# Editing a minibinder against a putative pyridoxamine 5'-phosphate oxidase domain

The starting design is a 63-residue minibinder that pairs its second strand with a strand of the target and rests its second helix on the neighboring sheet. The target is a putative pyridoxamine 5'-phosphate oxidase domain-containing protein from Candidatus Glassbacteria.

Target sequence: METAKEINAMCKEVLAGAEWASIVTIDRGAPHLVATWGQYVTVYDDKTLLIPAGGYHRTAINLKSNPEMQLFAVSRKVKRPDGSIGQGCLIYGKGAVQTRGKFAGEIKKKYPWARGALVVKVKKVEIQL

Starting design: EEIDEKDFDVNIYYFEYDGKEGAFLEIDSKNYDPKTSDQKEYIKKLRRLVFFLFQSGYFKKKQ

Computed backbone of the complex, before any changes:
């Protein structure tokens, strides 16, 4: 397992090839998860991810209470020796759903069904090889 | 380790605007106790469930 404090080249490769991505937030101490297709994850810069928020109402509420979140993406291009899914990338960050502002605007241009952007400020990245 | 769907509420939400589509999958915890449950292991189970749901075709793009 390899770690970094921002999105590195390996993590960008995983995100670019990912079939799906999952986002875990905490709801009154219990995990809550939303997942979508990997192509929806936009790397804005090395410390910022944008994901279209179609609904994500529970996720937004959870993040207001506790902004800590995890995003996990897997590229199935490489199988691990133990037979599990290929290369994975686990991103720890602080998130917020923004319905206004430049990030929301950029996301709505690409995904007009979205009410805003889930903006992730990355704190740590773990490569799961 | 077996994934038990009785421990999870799974929902899928679809959206459309101007001919473009979006969707997301949502999973709620059922038998999680913040005082006693192992959060790390529970989140690993959630990720394995997501993998299973995508692999089985439960959650597909409509186009």

Binder L25 and I27 make backbone hydrogen bonds with target A35 and L33. The helix runs from target P31 toward W20, while the binder's first strand reaches target P112 and W113. All structures and outcomes here are computed, not measured. Each design is compared with its parent, the best design so far.

## G22E/K60G

Binder G22, in the second strand, and K60, in the tail, both lie at the fringe of target W37. Would G22E/K60G help or hurt the interaction?

Prediction: Hurt. The parent stays.

E22 hydrogen-bonds to target Y40, but binder F15 loses target G54 and G55, and binder K20 loses target P112. Making room for a side chain at position 22 may disturb the nearby packing.

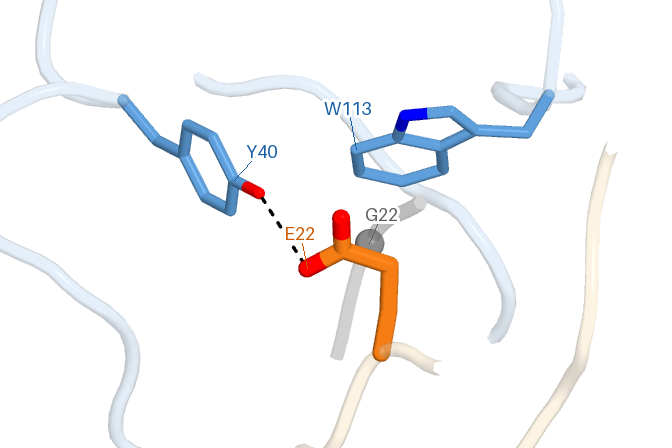
G22E beside target Y40 and W113, with the old side chain gray, the new one orange and target residues blue. The close-ups each come from a single predicted structure, whose polar contacts are dashed; the description keeps to bonds found in a majority of the models.

## L46E/F54L

In the binder's helix, L46 rests on target L33, and F54 on target W20 and T36. How does L46E/F54L compare with the parent?

Prediction: It falls short and is dropped.

E46 touches target P31 and L33, while L54 keeps only target W20. A charge against nonpolar surface and the loss of a broad ring could each be costly.

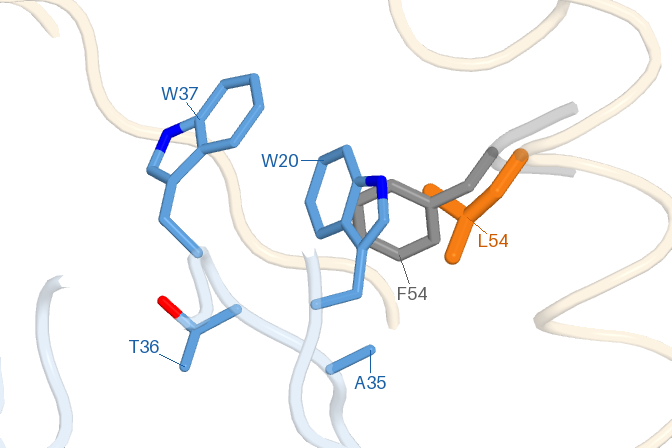
F54L with target W20, A35, T36 and W37.

## K20N/E21Y/Y32F

Binder K20 touches target P112, the backbone of binder E21 bonds to target Y40 and W113, and binder loop residue Y32 covers target A30 and P31. How would you rate K20N/E21Y/Y32F?

Prediction: Neutral, most likely. The parent stays.

N20 and F32 keep the old packing, and Y21 retains the backbone bond to target W113. The hydroxyl of binder Y32 appears dispensable.

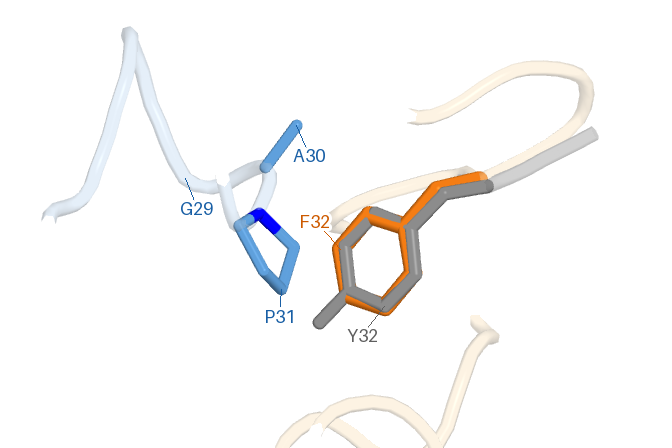
Y32F with target G29, A30 and P31.

## E26S/S29F/V50M

On the second strand, E26 hydrogen-bonds to target H32, and S29 to the backbone of target P31. Helix residue V50 contacts target W20, L33 and A35. Does E26S/S29F/V50M help or hurt?

Prediction: It hurts a great deal. The parent stays.

S26 and F29 lose those bonds and hardly reach the target, while M50 trades target A35 for S22. Weaker anchoring of the strand is a plausible cause, though no edit is isolated.

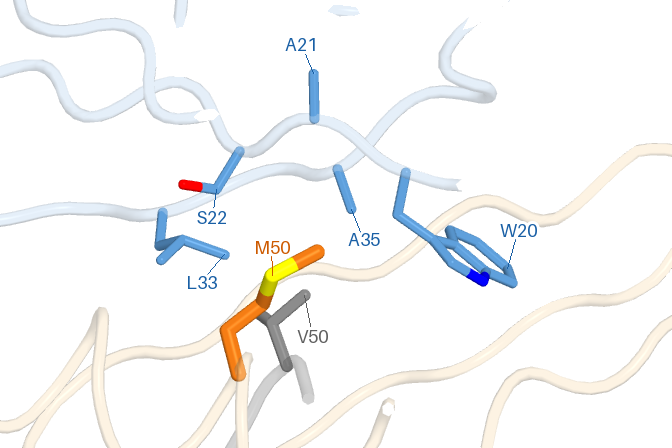
V50M with target W20, S22, L33 and A35.

## K20S/F51P

Binder K20 lies against target P112, and helix residue F51 against target W20 and I85. Where does K20S/F51P stand relative to the parent?

Prediction: Far below it, so the edits are dropped.

The binder can no longer be placed reliably. Proline lacks the amide hydrogen a helix needs and cannot replace an aromatic surface, making F51P the likelier cause.

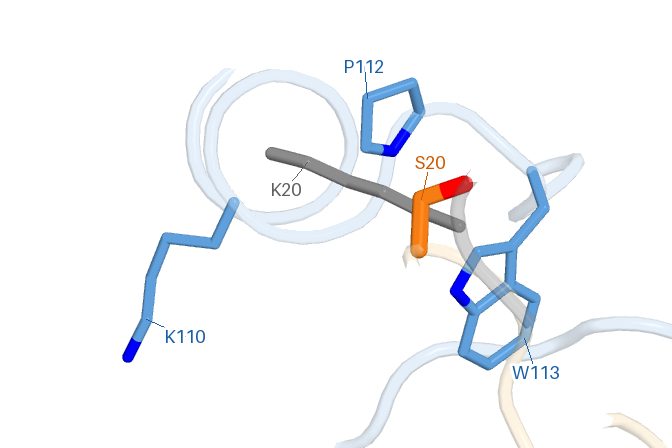
K20S with target K110, P112 and W113.

## Y42F/R47M/F54A

Along the helix, Y42 touches target P31, R47 bonds to target Q70 and lies on target F72 and L90, and F54 covers target W20 and T36. How does Y42F/R47M/F54A rate?

Prediction: Very harmful, most likely. The parent stays.

F42 keeps its contact, but M47 retains only target F72, and A54 only target W20. Binder F15 also loses its packing. The trimmed helix probably covers too little of the sheet.

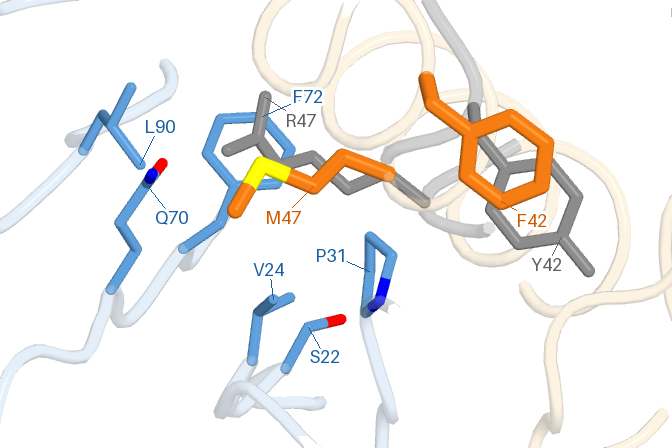
R47M and Y42F with target P31, Q70, F72 and L90.

## E26L/K60Y

Binder E26 bonds to target H32 and leans on target V34, while binder K60 only grazes target W37. Would E26L/K60Y help or hurt?

Prediction: Hurt, severely. The parent stays.

No dependable bound arrangement emerges. Both designs that replace E26 fare badly, suggesting that its hydrogen bond matters, although each carries other edits.

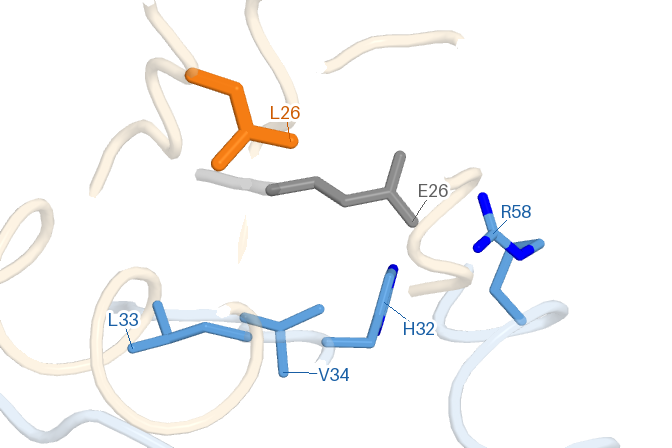
E26L laid onto the parent's pose, with target H32, L33, V34 and R58.

## V50A/F59T

Helix residue V50 sits among target W20, L33 and A35, and tail residue F59 rests on target W37. How does V50A/F59T measure up to the parent?

Prediction: It falls short and is dropped.

A50 reaches only target L33, T59 has no lasting contact, and binder F15 loses its packing. The smaller side chains probably leave the target's tryptophans less well covered.

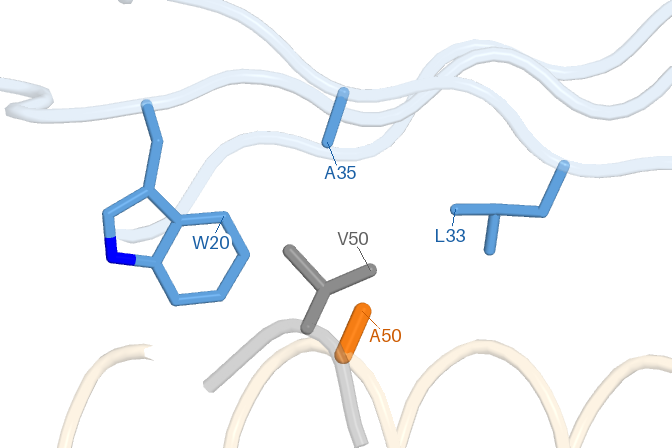
V50A with target W20, L33 and A35.

## Y17F/Q55L

First-strand Y17 lies on target P112 and W113, and helix residue Q55 hydrogen-bonds to target R76. How would you judge Y17F/Q55L?

Prediction: Neutral, most likely. The parent stays.

F17 packs as the tyrosine does, while L55 gives up the bond. Neither the hydroxyl nor that polar contact seems essential.

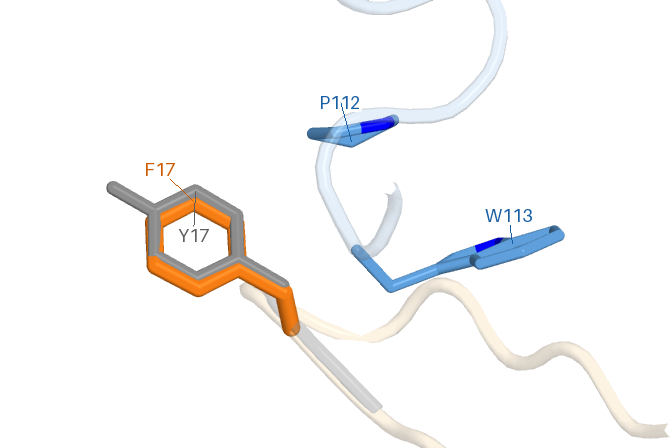
Y17F with target P112 and W113.

## F15L/Y17K/F24Y

On the first strand, F15 touches target G54, G55 and W113, and Y17 touches target P112 and W113. Second-strand F24 lies on target V34, G55 and Y56. Will F15L/Y17K/F24Y help or hurt?

Prediction: Help. This design becomes the parent.

Y24 keeps the ring's packing and adds a hydrogen bond to the backbone of target Y56. L15 and K17 preserve most of the old contacts, though binder D28 loses its salt bridge to target R58. The new bond may explain the gain, but the three edits share the credit.

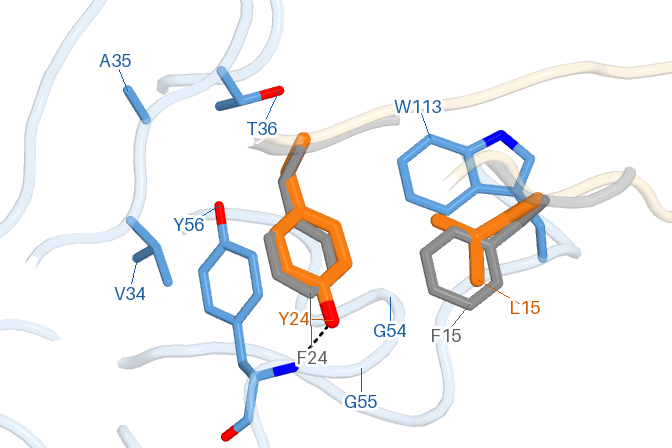
F24Y and F15L with target V34, G54, G55, Y56 and W113.

## L15M/Y24F/I43N

Binder L15 touches target G54 and W113, binder Y24 bonds to target Y56, and helix residue I43 covers target V24 and P31. How does L15M/Y24F/I43N compare with the new parent?

Prediction: It falls far short and is dropped.

The binder shifts, with F24 now pairing with target A35, M15 and K17 losing their contacts, and N43 scarcely touching. Removing both the hydroxyl and a nonpolar helix contact may let the strand slip.

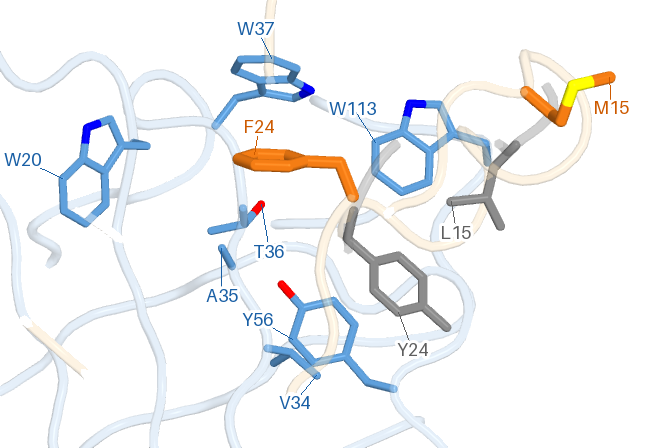
Y24F and L15M with target A35, T36, W37, Y56 and W113.

## A23E/F54Y

The backbone of binder A23 bonds to target T36, and in this parent F54 nestles among target W20, A35, T36 and W37. How would you rate A23E/F54Y?

Prediction: Very harmful, most likely. The parent stays.

The binder moves, E23 loses the backbone bond, and Y54 bonds to target E19 while leaving target A35 through W37. This region may lack room for larger, more polar side chains.

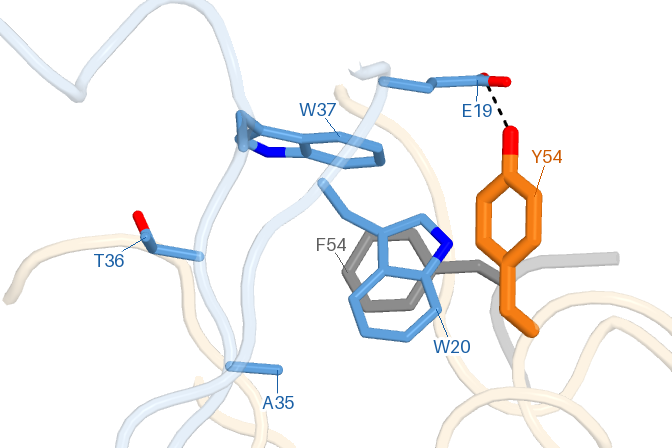
F54Y with target E19, W20, A35, T36 and W37.

## E16P/A23P/Y24R

In the binder's strands, E16 grazes target W113, A23 bonds to target T36, and Y24 lies on target V34, G55 and Y56. Would E16P/A23P/Y24R help or hurt?

Prediction: Hurt. The parent stays.

The binder repositions, and none of the new residues holds a stable contact. Prolines probably disrupt the strands' hydrogen bonding, and arginine may be a poor substitute for the ring.

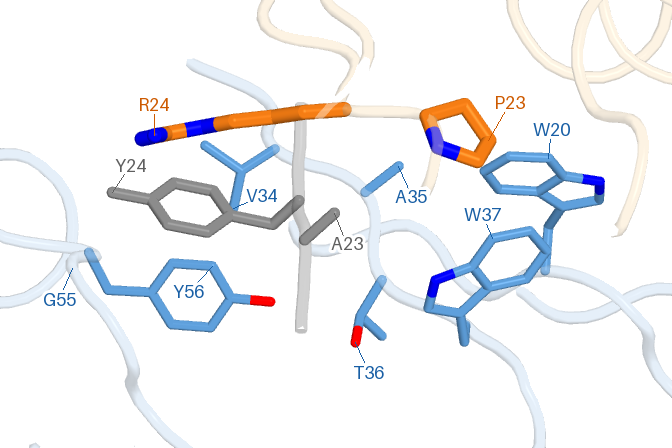
Y24R and A23P with target V34, T36, G55 and Y56.

## L25M/L46R

Binder L25 pairs with and packs against target A35, while binder L46 touches target L33. How does L25M/L46R fare against the parent?

Prediction: It falls short and is dropped.

Both new residues keep those contacts, but binder I27 and V50 stop packing against target L33. As with L46E, a charge may be unwelcome in this nonpolar patch.

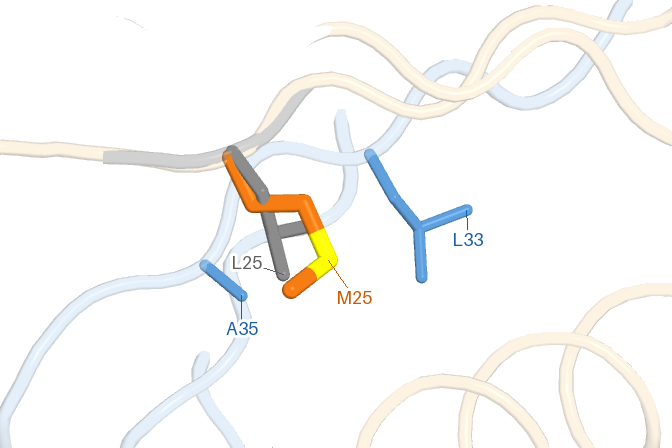
L25M with target L33 and A35.

## L25G/I27M

Binder L25 and I27 form the central strand pairing, with side chains on target A35 and L33. How does L25G/I27M rate?

Prediction: Very harmful, most likely. The parent stays.

The binder's position becomes too uncertain to read contacts from. Glycine removes a side chain and loosens the backbone, which could undo the pairing, though I27M may contribute.

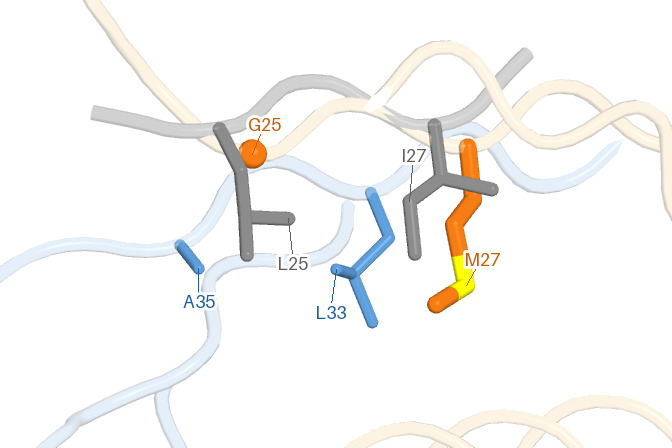
L25G and I27M with target L33 and A35.

## Y32F/R47Y

Binder Y32 covers target A30 and P31, while binder R47 bonds to target Q70 and lies across target F72 and L90. Does Y32F/R47Y help or hurt?

Prediction: Neither, really. The parent stays.

Y47 keeps those contacts and adds target S22, V24 and L33, and F32 adds target G29. Despite a few losses elsewhere, the contacts do not explain why broader packing brings no gain.

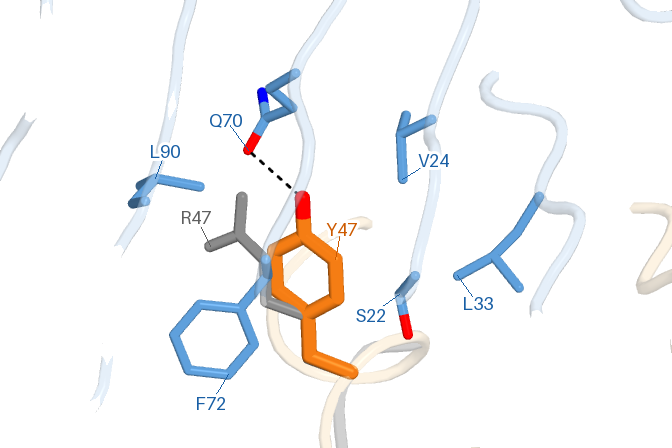
R47Y with target S22, V24, L33, Q70, F72 and L90.

## L46M/F59V

Helix residue L46 touches target L33, and tail residue F59 touches target W37. How does L46M/F59V compare with the parent?

Prediction: It outperforms the parent and takes its place.

M46 spans target P31, H32 and L33, while V59 still reaches target W37. Flexible, uncharged methionine may fit this surface better, although its effect cannot be separated from that of F59V.

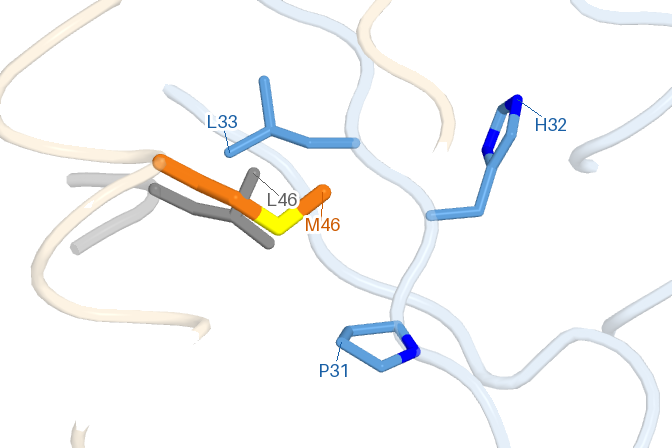
L46M with target P31, H32 and L33.

## K17R/K61P

Binder K17 lies along target P112 and W113, and tail residue K61 along target W37. How would you judge K17R/K61P?

Prediction: Very harmful, most likely. The parent stays.

R17 keeps only target W113, P61 makes no persistent contact, and binder L15 and D18 lose their packing. Loosening the first strand and the tail together probably accounts for the drop.

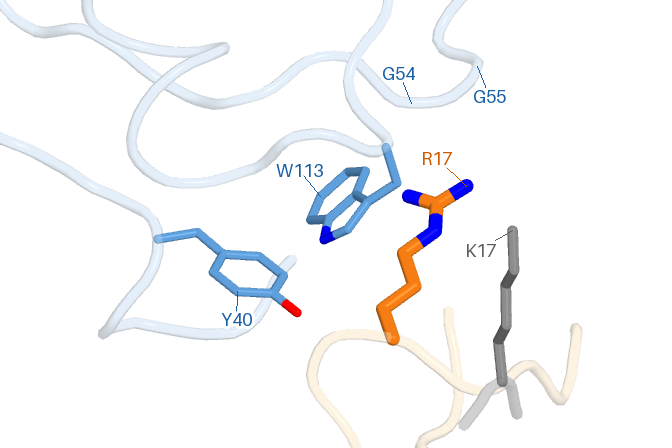
K17R with the parent laid onto the new pose, near target Y40, G54, G55 and W113.

## E16D/F54L

Binder E16 only brushes target W113, whereas binder F54 contacts target W20, A35, T36 and W37. Would E16D/F54L help or hurt?

Prediction: Hurt, by a wide margin. The parent stays.

L54 loses target A35 and T36, D16 has no stable contact, and binder K17 and D18 come off the target. Leucine probably underfills the site, and aspartate, a poor strand former, may add to the damage.

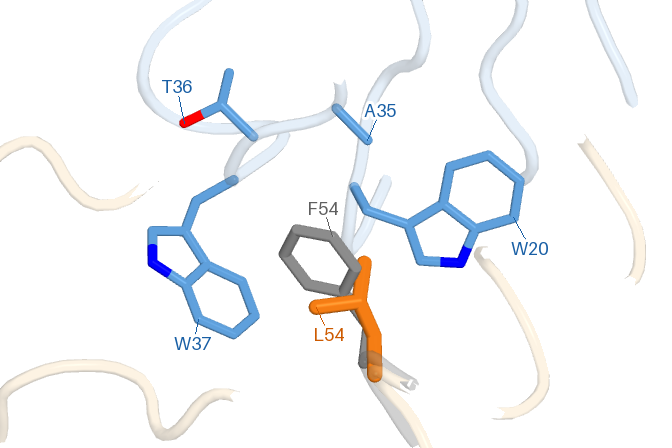
F54L with target W20, A35, T36 and W37.

## The final design and what the target wants

The best design carries F15L/Y17K/F24Y/L46M/F59V. It is predicted to bind far better than the start, and its interface is modelled with confidence.

Final design: EEIDEKDFDVNIYYLEKDGKEGAYLEIDSKNYDPKTSDQKEYIKKMRRLVFFLFQSGYVKKKQ

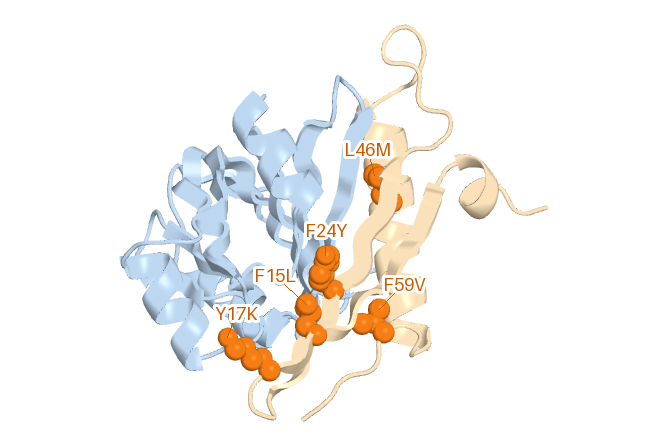
The final complex, with the target pale blue, the binder pale orange and side chains that differ from the start as orange spheres.

The predictions favor an intact binder strand from A23 to I27, hydrogen-bonded along target L33 to T36. They prefer a small residue at binder position 23, tyrosine at 24 to reach the backbone of target Y56, nonpolar side chains at 25 and 27, and glutamate at 26 for target H32.

On the binder's helix, they favor nonpolar I43, M46 and V50, with phenylalanine at 51 and 54 against target W20. Position 47 accepts arginine or tyrosine, both able to bond to target Q70. At the edges, binder L15 and K17 cover target W113, and binder V59 and K61 cover target W37.

Because the edits come in groups, each preference is an inference. Still, the predictions argue against charge at binder position 46, replacing E26 or F54, glycine at 25, and proline in the contacting strands or helix. They also suggest that a new hydrogen bond is worth having only when the surrounding packing survives.